# Designing a minibinder for ribosome-binding factor A

A methionine juts from a helix of ribosome-binding factor A, offering a flexible, nonpolar side chain amid lysines and other polar neighbors. This gammaproteobacterial protein is the target for an 86-residue helical minibinder. All structures and binding outcomes here are computational estimates, and none has been measured.

Target sequence: MKMSKTIKKLNDRLVIAVEKLAVQAKEELPGFARLEHSVKFDLFPGSLLVSCYFETHDDLDKAKSSEKKYQKKLHNMLMKQGILLKEPTHNLKFYVQPKTEQSA

Starting binder sequence: MSEEEIEKEIEEMEKKARKRGFSEEAIEALKKYYRKNAKIFPDFLEELLADAKEAEEAVKNMKEWDDLFKAEGLKPLGGIAFLLKN

Predicted complex (target, then binder):
């Protein structure tokens, strides 16, 4: 799949923003595992989804009060880069990391 | 936030923006944006206005994205149009 020069530049800026958030989340949020993002550039910026994964449900429950804080962080980082999110609470969500093993 | 609290913050924002030399058209665009986003991020616009260089850089970057998309024949991101709409 071929990406234009402009889309590659945009993608690089998204990666940088997500990496900065991951550093902060690792420092601030107990049980933080990783950030992932997905995007469909035809529908950007509304299609941007940053998924923040936690090790356990307890970790997520404790972190839930910070979800809006991280939504605001993403919004402000992207706005400084010239990217305006119209509904920023839809662009970043907290989840429990998918399990590959059976648990009780 | 109540509508009264939102309008009071808008009045304070207007005063700060005028002190920093923002045009009346820019002020109206910021007010519209704040009203749409105040329920989500009530301190958002105060942070934007705390550093006039950051605010100017954000607008400059929005213009650059629209120009780059236009130059490649792509649909613009629309950030500058949304922010500059009166």
């Amino acid at each position: 799949m071929k990406m234009s020069k402009t889309i590659k530049k945009l993608n690089d800026r998204l990666v940088i923003a997500v990496e900065k958030l991951a550093v902060q989340a690792k420092e601030e949020l107990p049980g933080f595992a990783r950030l992932e993002h997905s995007v469909k550039f035809d529908l950007f910026p509304g299609s941007l989804l940053v998924s923040c994964y936690f090790e356990t449900h307890d970790d997520l429950d404790k972190a839930k009060s910070s979800e809006k804080k991280y939504q605001k962080k993403l919004h402000n980082m992207l706005m400084k880069q010239g990217i305006l999110l119209k509904e920023p609470t839809h662009n970043l969500k907290f989840y429990v990391q998918p399990k590959t093993e059976q648990s009780a | 936030m109540s509508e009264e609290e939102i309008e009071k913050e808008i009045e304070e924002m207007e005063k700060k923006a005028r002190k920093r030399g923002f045009s009346e058209e820019a002020i109206e665009a910021l007010k519209k944006y704040y009203r749409k986003n105040a329920k989500i991020f009530p301190d958002f616009l105060e942070e934007l206005l705390a550093d006039a260089k950051e605010a100017e850089e954000a607008v400059k970057n929005m213009k650059e994205w629209d120009d780059l998309f236009k130059a490649e024949g792509l649909k613009p991101l629309g950030g500058i149009a949304f922010l500059l709409k009166n």

The methionine is target M79, on a helix that also presents K72, H75, N76 and K80. The binder covers this helix, the following loop around target L84, and a second patch near the target's N-terminus. Each round makes one substitution in the incumbent, the best design so far.

## The N-terminal patch and the H75 face

Round 1 tries W65Y in the binder's fourth helix. The tryptophan lies against target T6, K9, L10, G82 and I83 and hydrogen bonds to the backbone of Q81. The variant ranks worse. It has no reliably modelled pose, so any explanation is tentative, but tyrosine may place its hydroxyl poorly among these partly nonpolar neighbors.

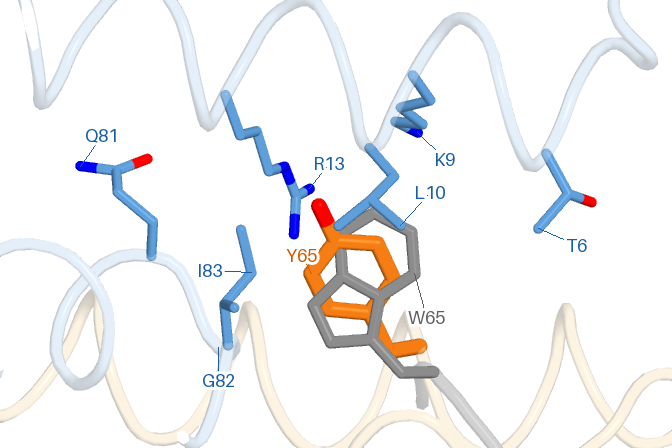
W65Y near target T6, K9, L10, Q81 and I83, with the old side chain gray, the new one orange and target residues blue. Throughout, dashed lines are the polar contacts of just the one model drawn; the description keeps to bonds found in a majority of the models.

One helical turn along, binder F69 rests on target T6 and I7. Round 2 substitutes F69L, and predicted affinity falls sharply. The model cannot place this variant with confidence. Leucine is also hydrophobic, which suggests that the ring's reach or flat shape matters.

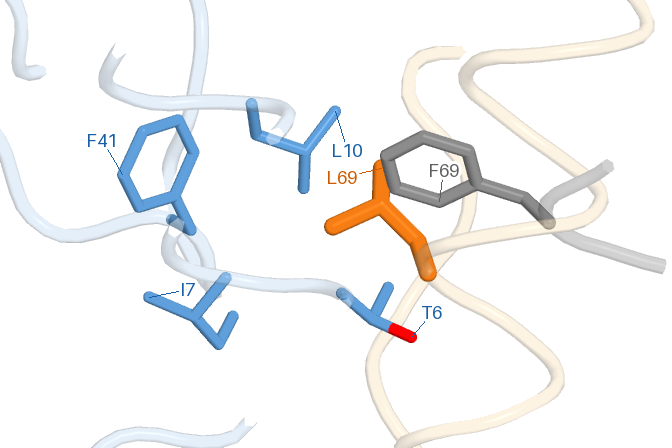
F69L beside target T6, I7 and L10.

Round 3 makes Y33E in the second helix, where the tyrosine hydrogen bonds to target H75 and leans on L84. The substitution is predicted to be damaging, and the pose becomes uncertain. Glutamate can accept hydrogen bonds, but it probably makes a poor cover for a leucine.

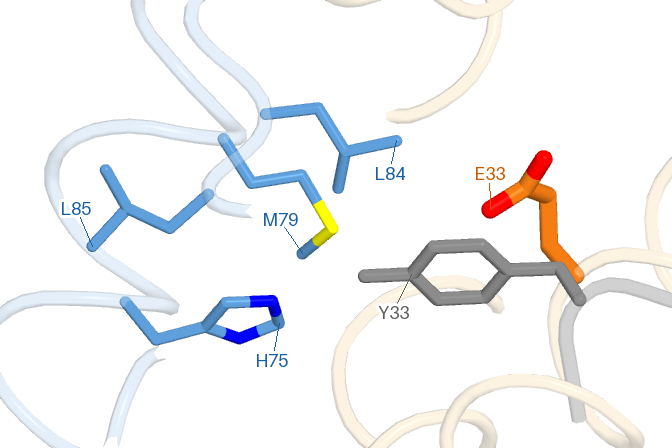
Y33E with target H75, M79, L84 and L85.

Binder F41 extends from a loop to meet target Q71, K72, H75 and P88. F41H, in round 4, is computed to be unfavorable. No dependable pose emerges, though a smaller, more polar ring would plausibly suit the proline and the lysine's carbon chain less well.

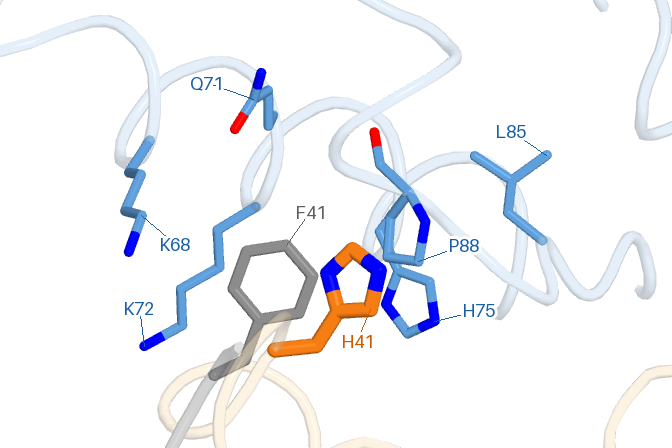
F41H, with the variant laid onto the earlier design's pose, near target Q71, K72, H75 and P88.

Round 5 tests L68V at a binder position that only grazes target T6 and K9. The design ranks worse, and its placement is unresolved. Such light contacts explain little, although valine's low preference for helices may contribute.

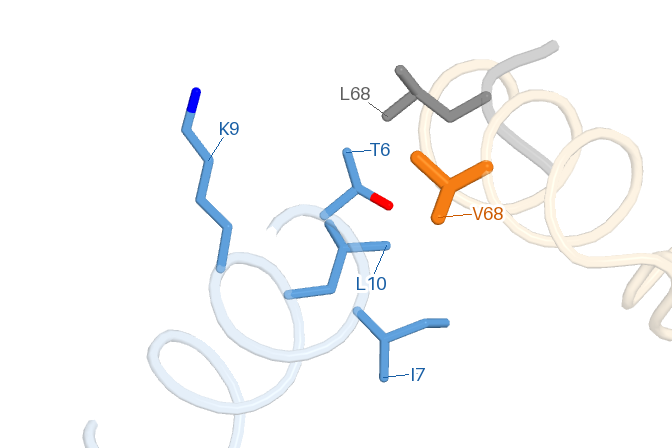
L68V near target T6, I7, K9 and L10.

In round 6, E72F replaces a binder glutamate that hydrogen bonds to target S4 and T6, including the T6 backbone. Predicted affinity falls, again without a trustworthy pose. A phenyl ring cannot make those bonds, a likely cost at this polar edge. The starting design remains the incumbent.

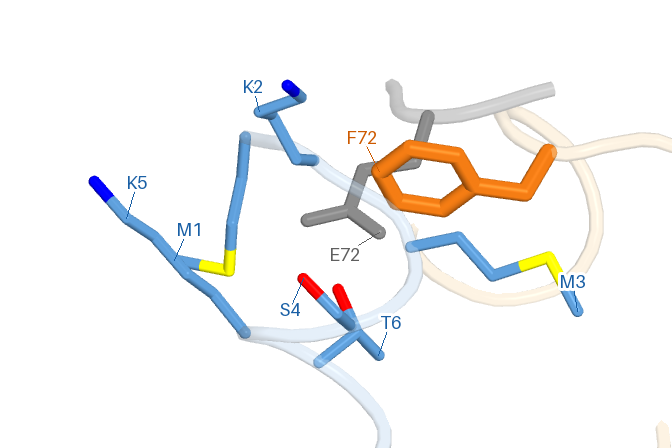
E72F beside the target's N-terminal residues, including S4, K5 and T6.

## Around L10 and G82

Round 7 tries W65L, exchanging the tryptophan that spans target T6, K9, L10, G82 and I83 and bonds to the Q81 backbone. This is predicted to be advantageous, and the variant becomes the incumbent. Leucine contacts only target L10. Elsewhere, binder Y33 reaches target L85, Y34 reaches M79 and K36 bonds to the K86 backbone, while a few contacts disappear, including the hydrogen bond from binder E47 to target N76. The smaller side chain may let this particular design settle differently on the target.

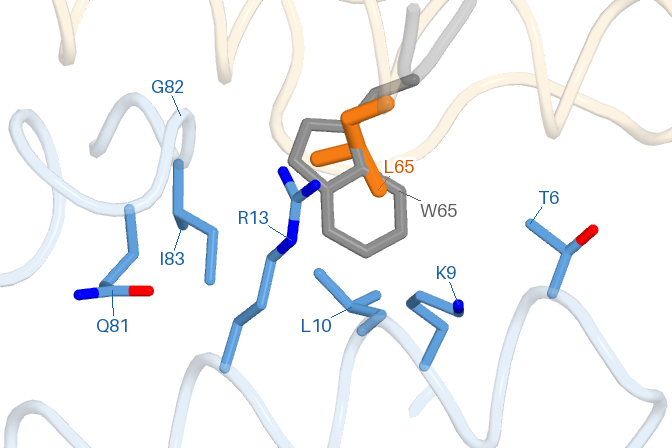
W65L among target T6, K9, L10, Q81, G82 and I83.

Binder M62 now lies across target M79, G82 and L84. With M62S in round 8, the design ranks worse. Serine touches only G82, and although some contacts form elsewhere, the newly gained ones of binder Y33, Y34 and K36 vanish. A short, polar side chain seems unable to fill the space between the target's methionine and leucine.

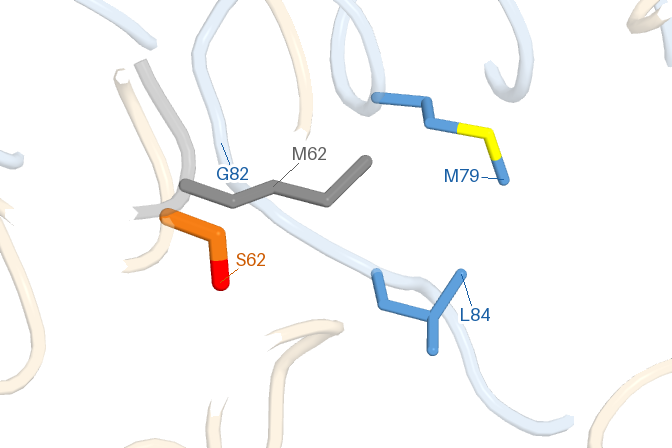
M62S facing target M79, G82 and L84.

## The binder's first and second helices

Round 9 introduces R20Q in the first helix, where the arginine makes no persistent contact with the target. Predicted affinity rises, and Q20 is carried forward with L65. Glutamine makes no lasting contact either, and binder L48 loses touch with target M79, so the contacts do not explain the gain. Removing a positive charge might help against a lysine-rich site, but that is conjecture.

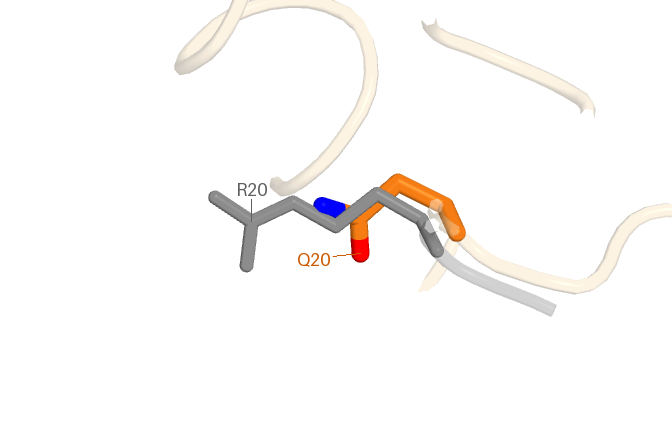
R20Q, with no target residue close enough to be drawn.

Round 10 makes Y34F, removing the hydroxyl from a binder ring that sits against target M79. The change is computed to be favorable and joins the incumbent. Phenylalanine keeps that contact, while binder L48 returns to M79 and binder L68 settles onto target T6. The hydroxyl has no evident partner on the target, so a wholly nonpolar ring probably suits the methionine better.

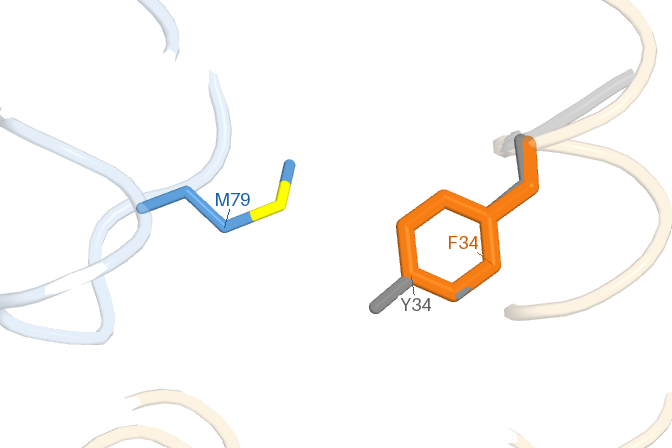
Y34F against target M79.

Binder K36 at this stage only brushes target K86 and E87. Reversing its charge with K36E in round 11 is predicted to be tolerated, with no real change, so the incumbent stays. The glutamate finds no regular partner, and the bond between binder E47 and target N76 drops out. Position 36 appears too peripheral for its charge to matter much.

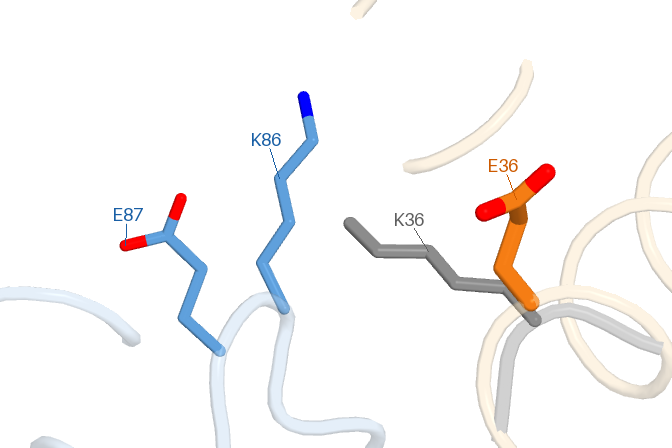
K36E near target K86 and E87.

Round 12 tries N37T, where the binder's asparagine both touches and hydrogen bonds to target H75. The variant ranks about level and is not adopted. Threonine keeps the packing without the bond, suggesting that this hydrogen bond adds little.

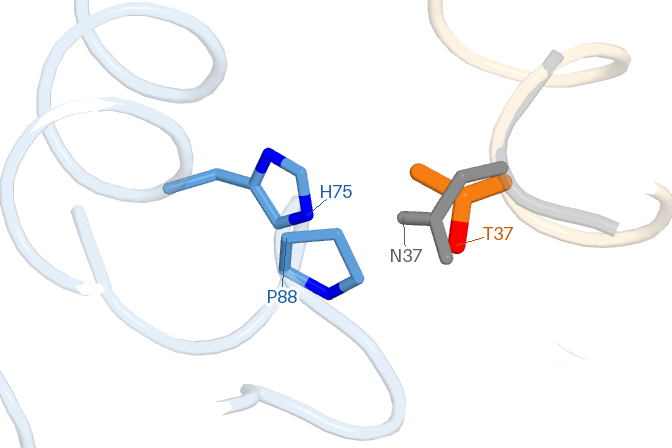
N37T beside target H75 and P88.

## The stretch from K72 to K80

In the binder's third helix, E47 lies along target K72, forms a salt bridge with it and hydrogen bonds to N76. Round 13 substitutes E47L, which is predicted to be severely damaging. Leucine merely skims target M79, and binder D43 also loses its salt bridge to K72. The likely cost is leaving that lysine without its acidic partners while putting a nonpolar group in polar surroundings.

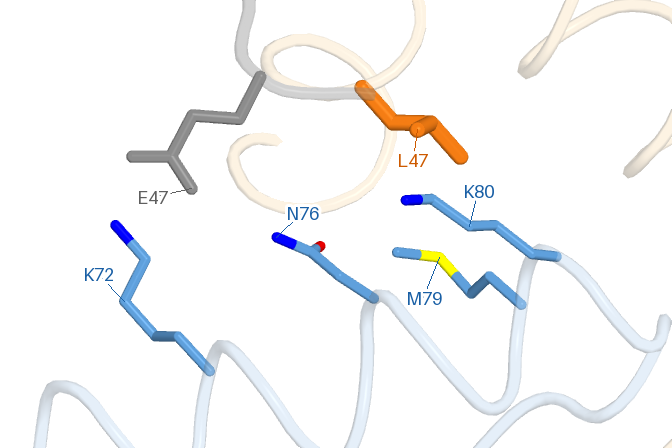
E47L with target K72, N76, M79 and K80.

Its neighbor, binder L48, presses against target M79 and K80. Round 14 shortens it with L48A, and predicted affinity falls. Alanine hardly reaches target N76 and M79. Other contacts shift, with binder K36 gaining a salt bridge to target E87 and binder D43 losing one to K72. A methyl group is probably too small to cover the methionine.

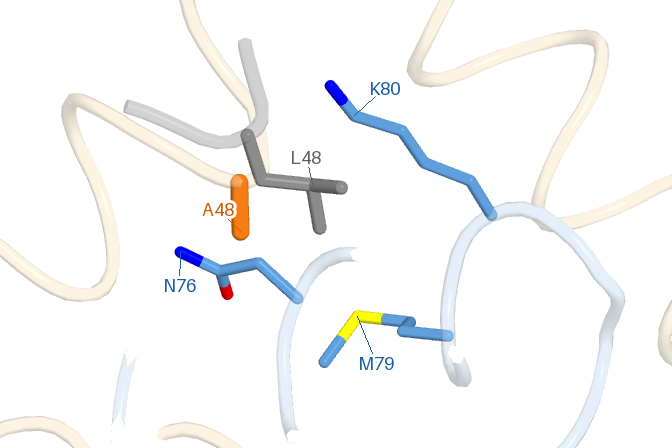
L48A near target N76, M79 and K80.

Round 15 replaces the same leucine, with its M79 and K80 contacts, through L48K. This variant ranks worse, leaving the incumbent in place. The lysine makes only a glancing contact with target N76 and brings positive charge near target K80. Since neither alanine nor lysine preserves the packing, the position appears to need nonpolar bulk.

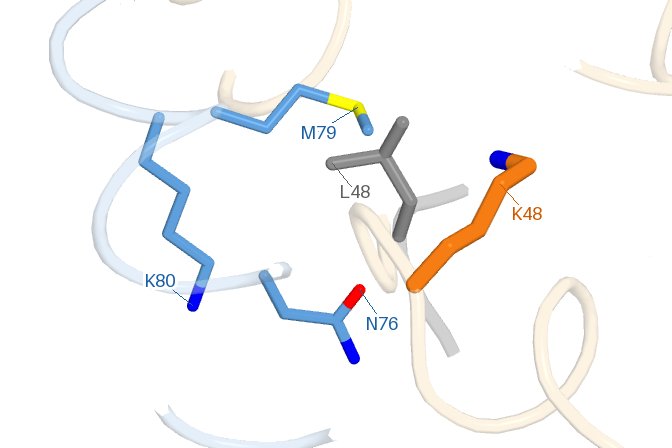
L48K near target N76, M79 and K80.

## Contacts across the site

Binder L65 touches only target L10, and round 16 restores tryptophan with L65W. The predicted effect is neutral, and leucine is retained. Tryptophan recovers its broad packing and its bond to the target Q81 backbone, but binder N61 loses contact with target R13. The advantage of leucine in round 7 thus seems to depend on context: with Q20 and F34 present, either residue serves, and more contacts at this position bring no better rank.

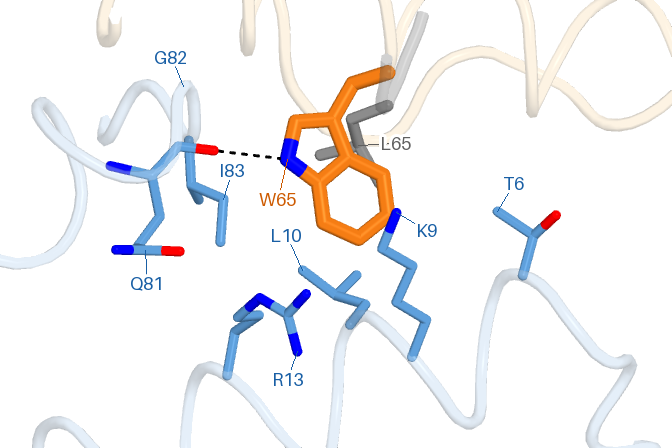
L65W among target T6, K9, L10, R13, Q81 and I83.

Round 17 enlarges a binder ring with F41W. The phenylalanine by now contacts target K68, Q71, K72, H75, P88 and T89. Predicted affinity is essentially unchanged, and the incumbent stands. Tryptophan keeps most of this packing and hydrogen bonds to the K68 backbone, but both it and binder N37 stop packing against H75. These changes may offset each other. Taken with F41H, the result suggests a preference for a large hydrophobic ring.

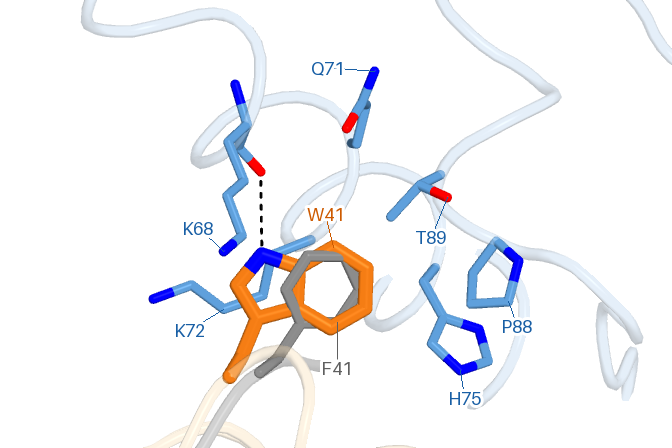
F41W among target K68, Q71, K72, H75, P88 and T89.

Round 18 makes E47G, removing the binder side chain that pairs with target K72 and N76. The substitution is computed to be unfavorable. Glycine holds no contact with the target and may also loosen the helix. Both replacements at 47 forfeit the salt bridge, which points to the carboxylate as the useful feature. The N76 bond seems less important, since its loss carries no net penalty in rounds 7 and 11.

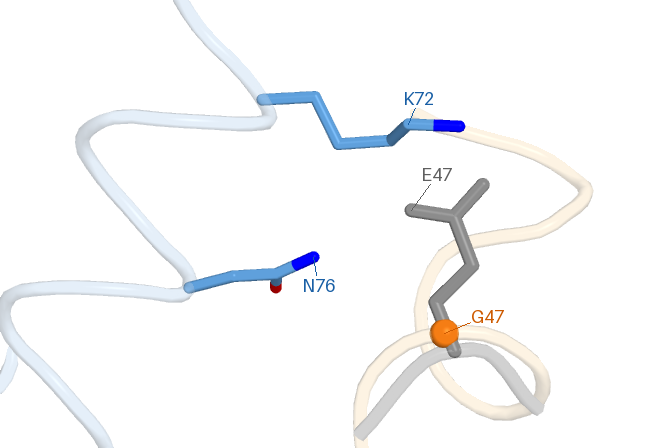
E47G beside target K72 and N76.

Binder E54 lies against target K80 and forms a salt bridge with it. In round 19, E54D is predicted to be tolerated, ranking about the same without displacing the incumbent. Aspartate preserves both interactions, probably because the flexible lysine can accommodate a shorter partner.

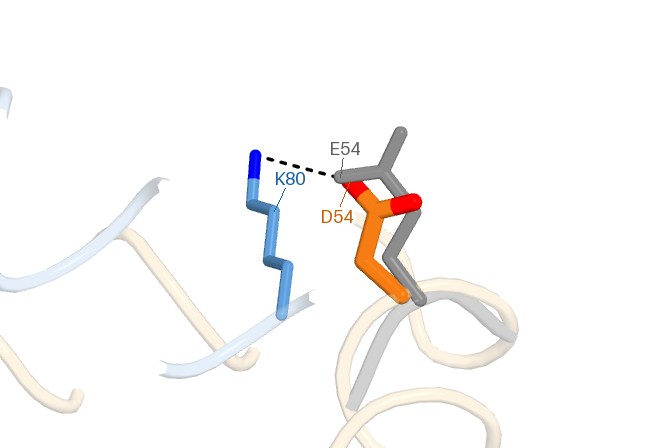
E54D next to target K80.

## The resulting design and its target

The best design overall is the incumbent from round 10, carrying R20Q+Y34F+W65L. It ranks far better than the starting design, and its interface is predicted with confidence.

Final binder sequence: MSEEEIEKEIEEMEKKARKQGFSEEAIEALKKYFRKNAKIFPDFLEELLADAKEAEEAVKNMKELDDLFKAEGLKPLGGIAFLLKN

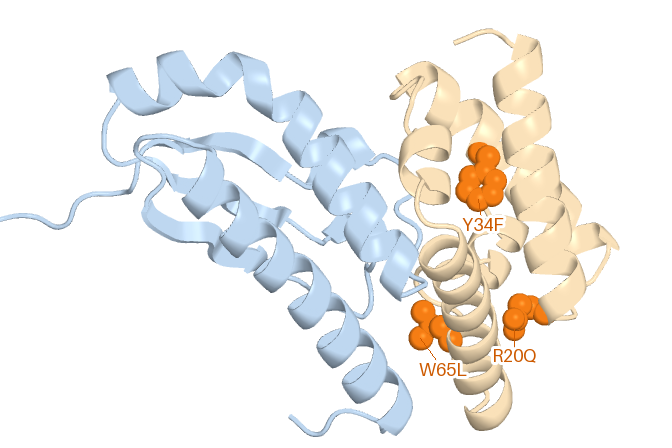
The whole final complex, with the target pale blue, the binder pale orange and the side chains that differ from the start shown as orange spheres.

The predictions favor a nonpolar cover over target M79 and L84, supplied by binder Y33, F34, L48 and M62, along with the untested F44. Small or charged replacements fare poorly where tried, and position 34 does better without a hydroxyl. Beside this core, the surface around target H75 and P88 suits phenylalanine or tryptophan at binder position 41, but not histidine.

Around that cover, the predictions favor acids facing the target's lysines. Binder E47 against target K72 is especially sensitive to replacement, while either glutamate or aspartate serves at 54 against target K80. Binder positions 36 and 37 allow some latitude, and glutamine is preferred to arginine at 20 for reasons the contacts leave open.

At the N-terminal patch, the modelled preference is for leucine or tryptophan at binder position 65 against target L10, leucine at 68, phenylalanine at 69 over target T6 and I7, and a hydrogen-bonding residue such as glutamate at 72. Tyrosine at 65, smaller side chains at 68 or 69, and phenylalanine at 72 are best avoided, though these comparisons come from the starting design and lack reliable poses.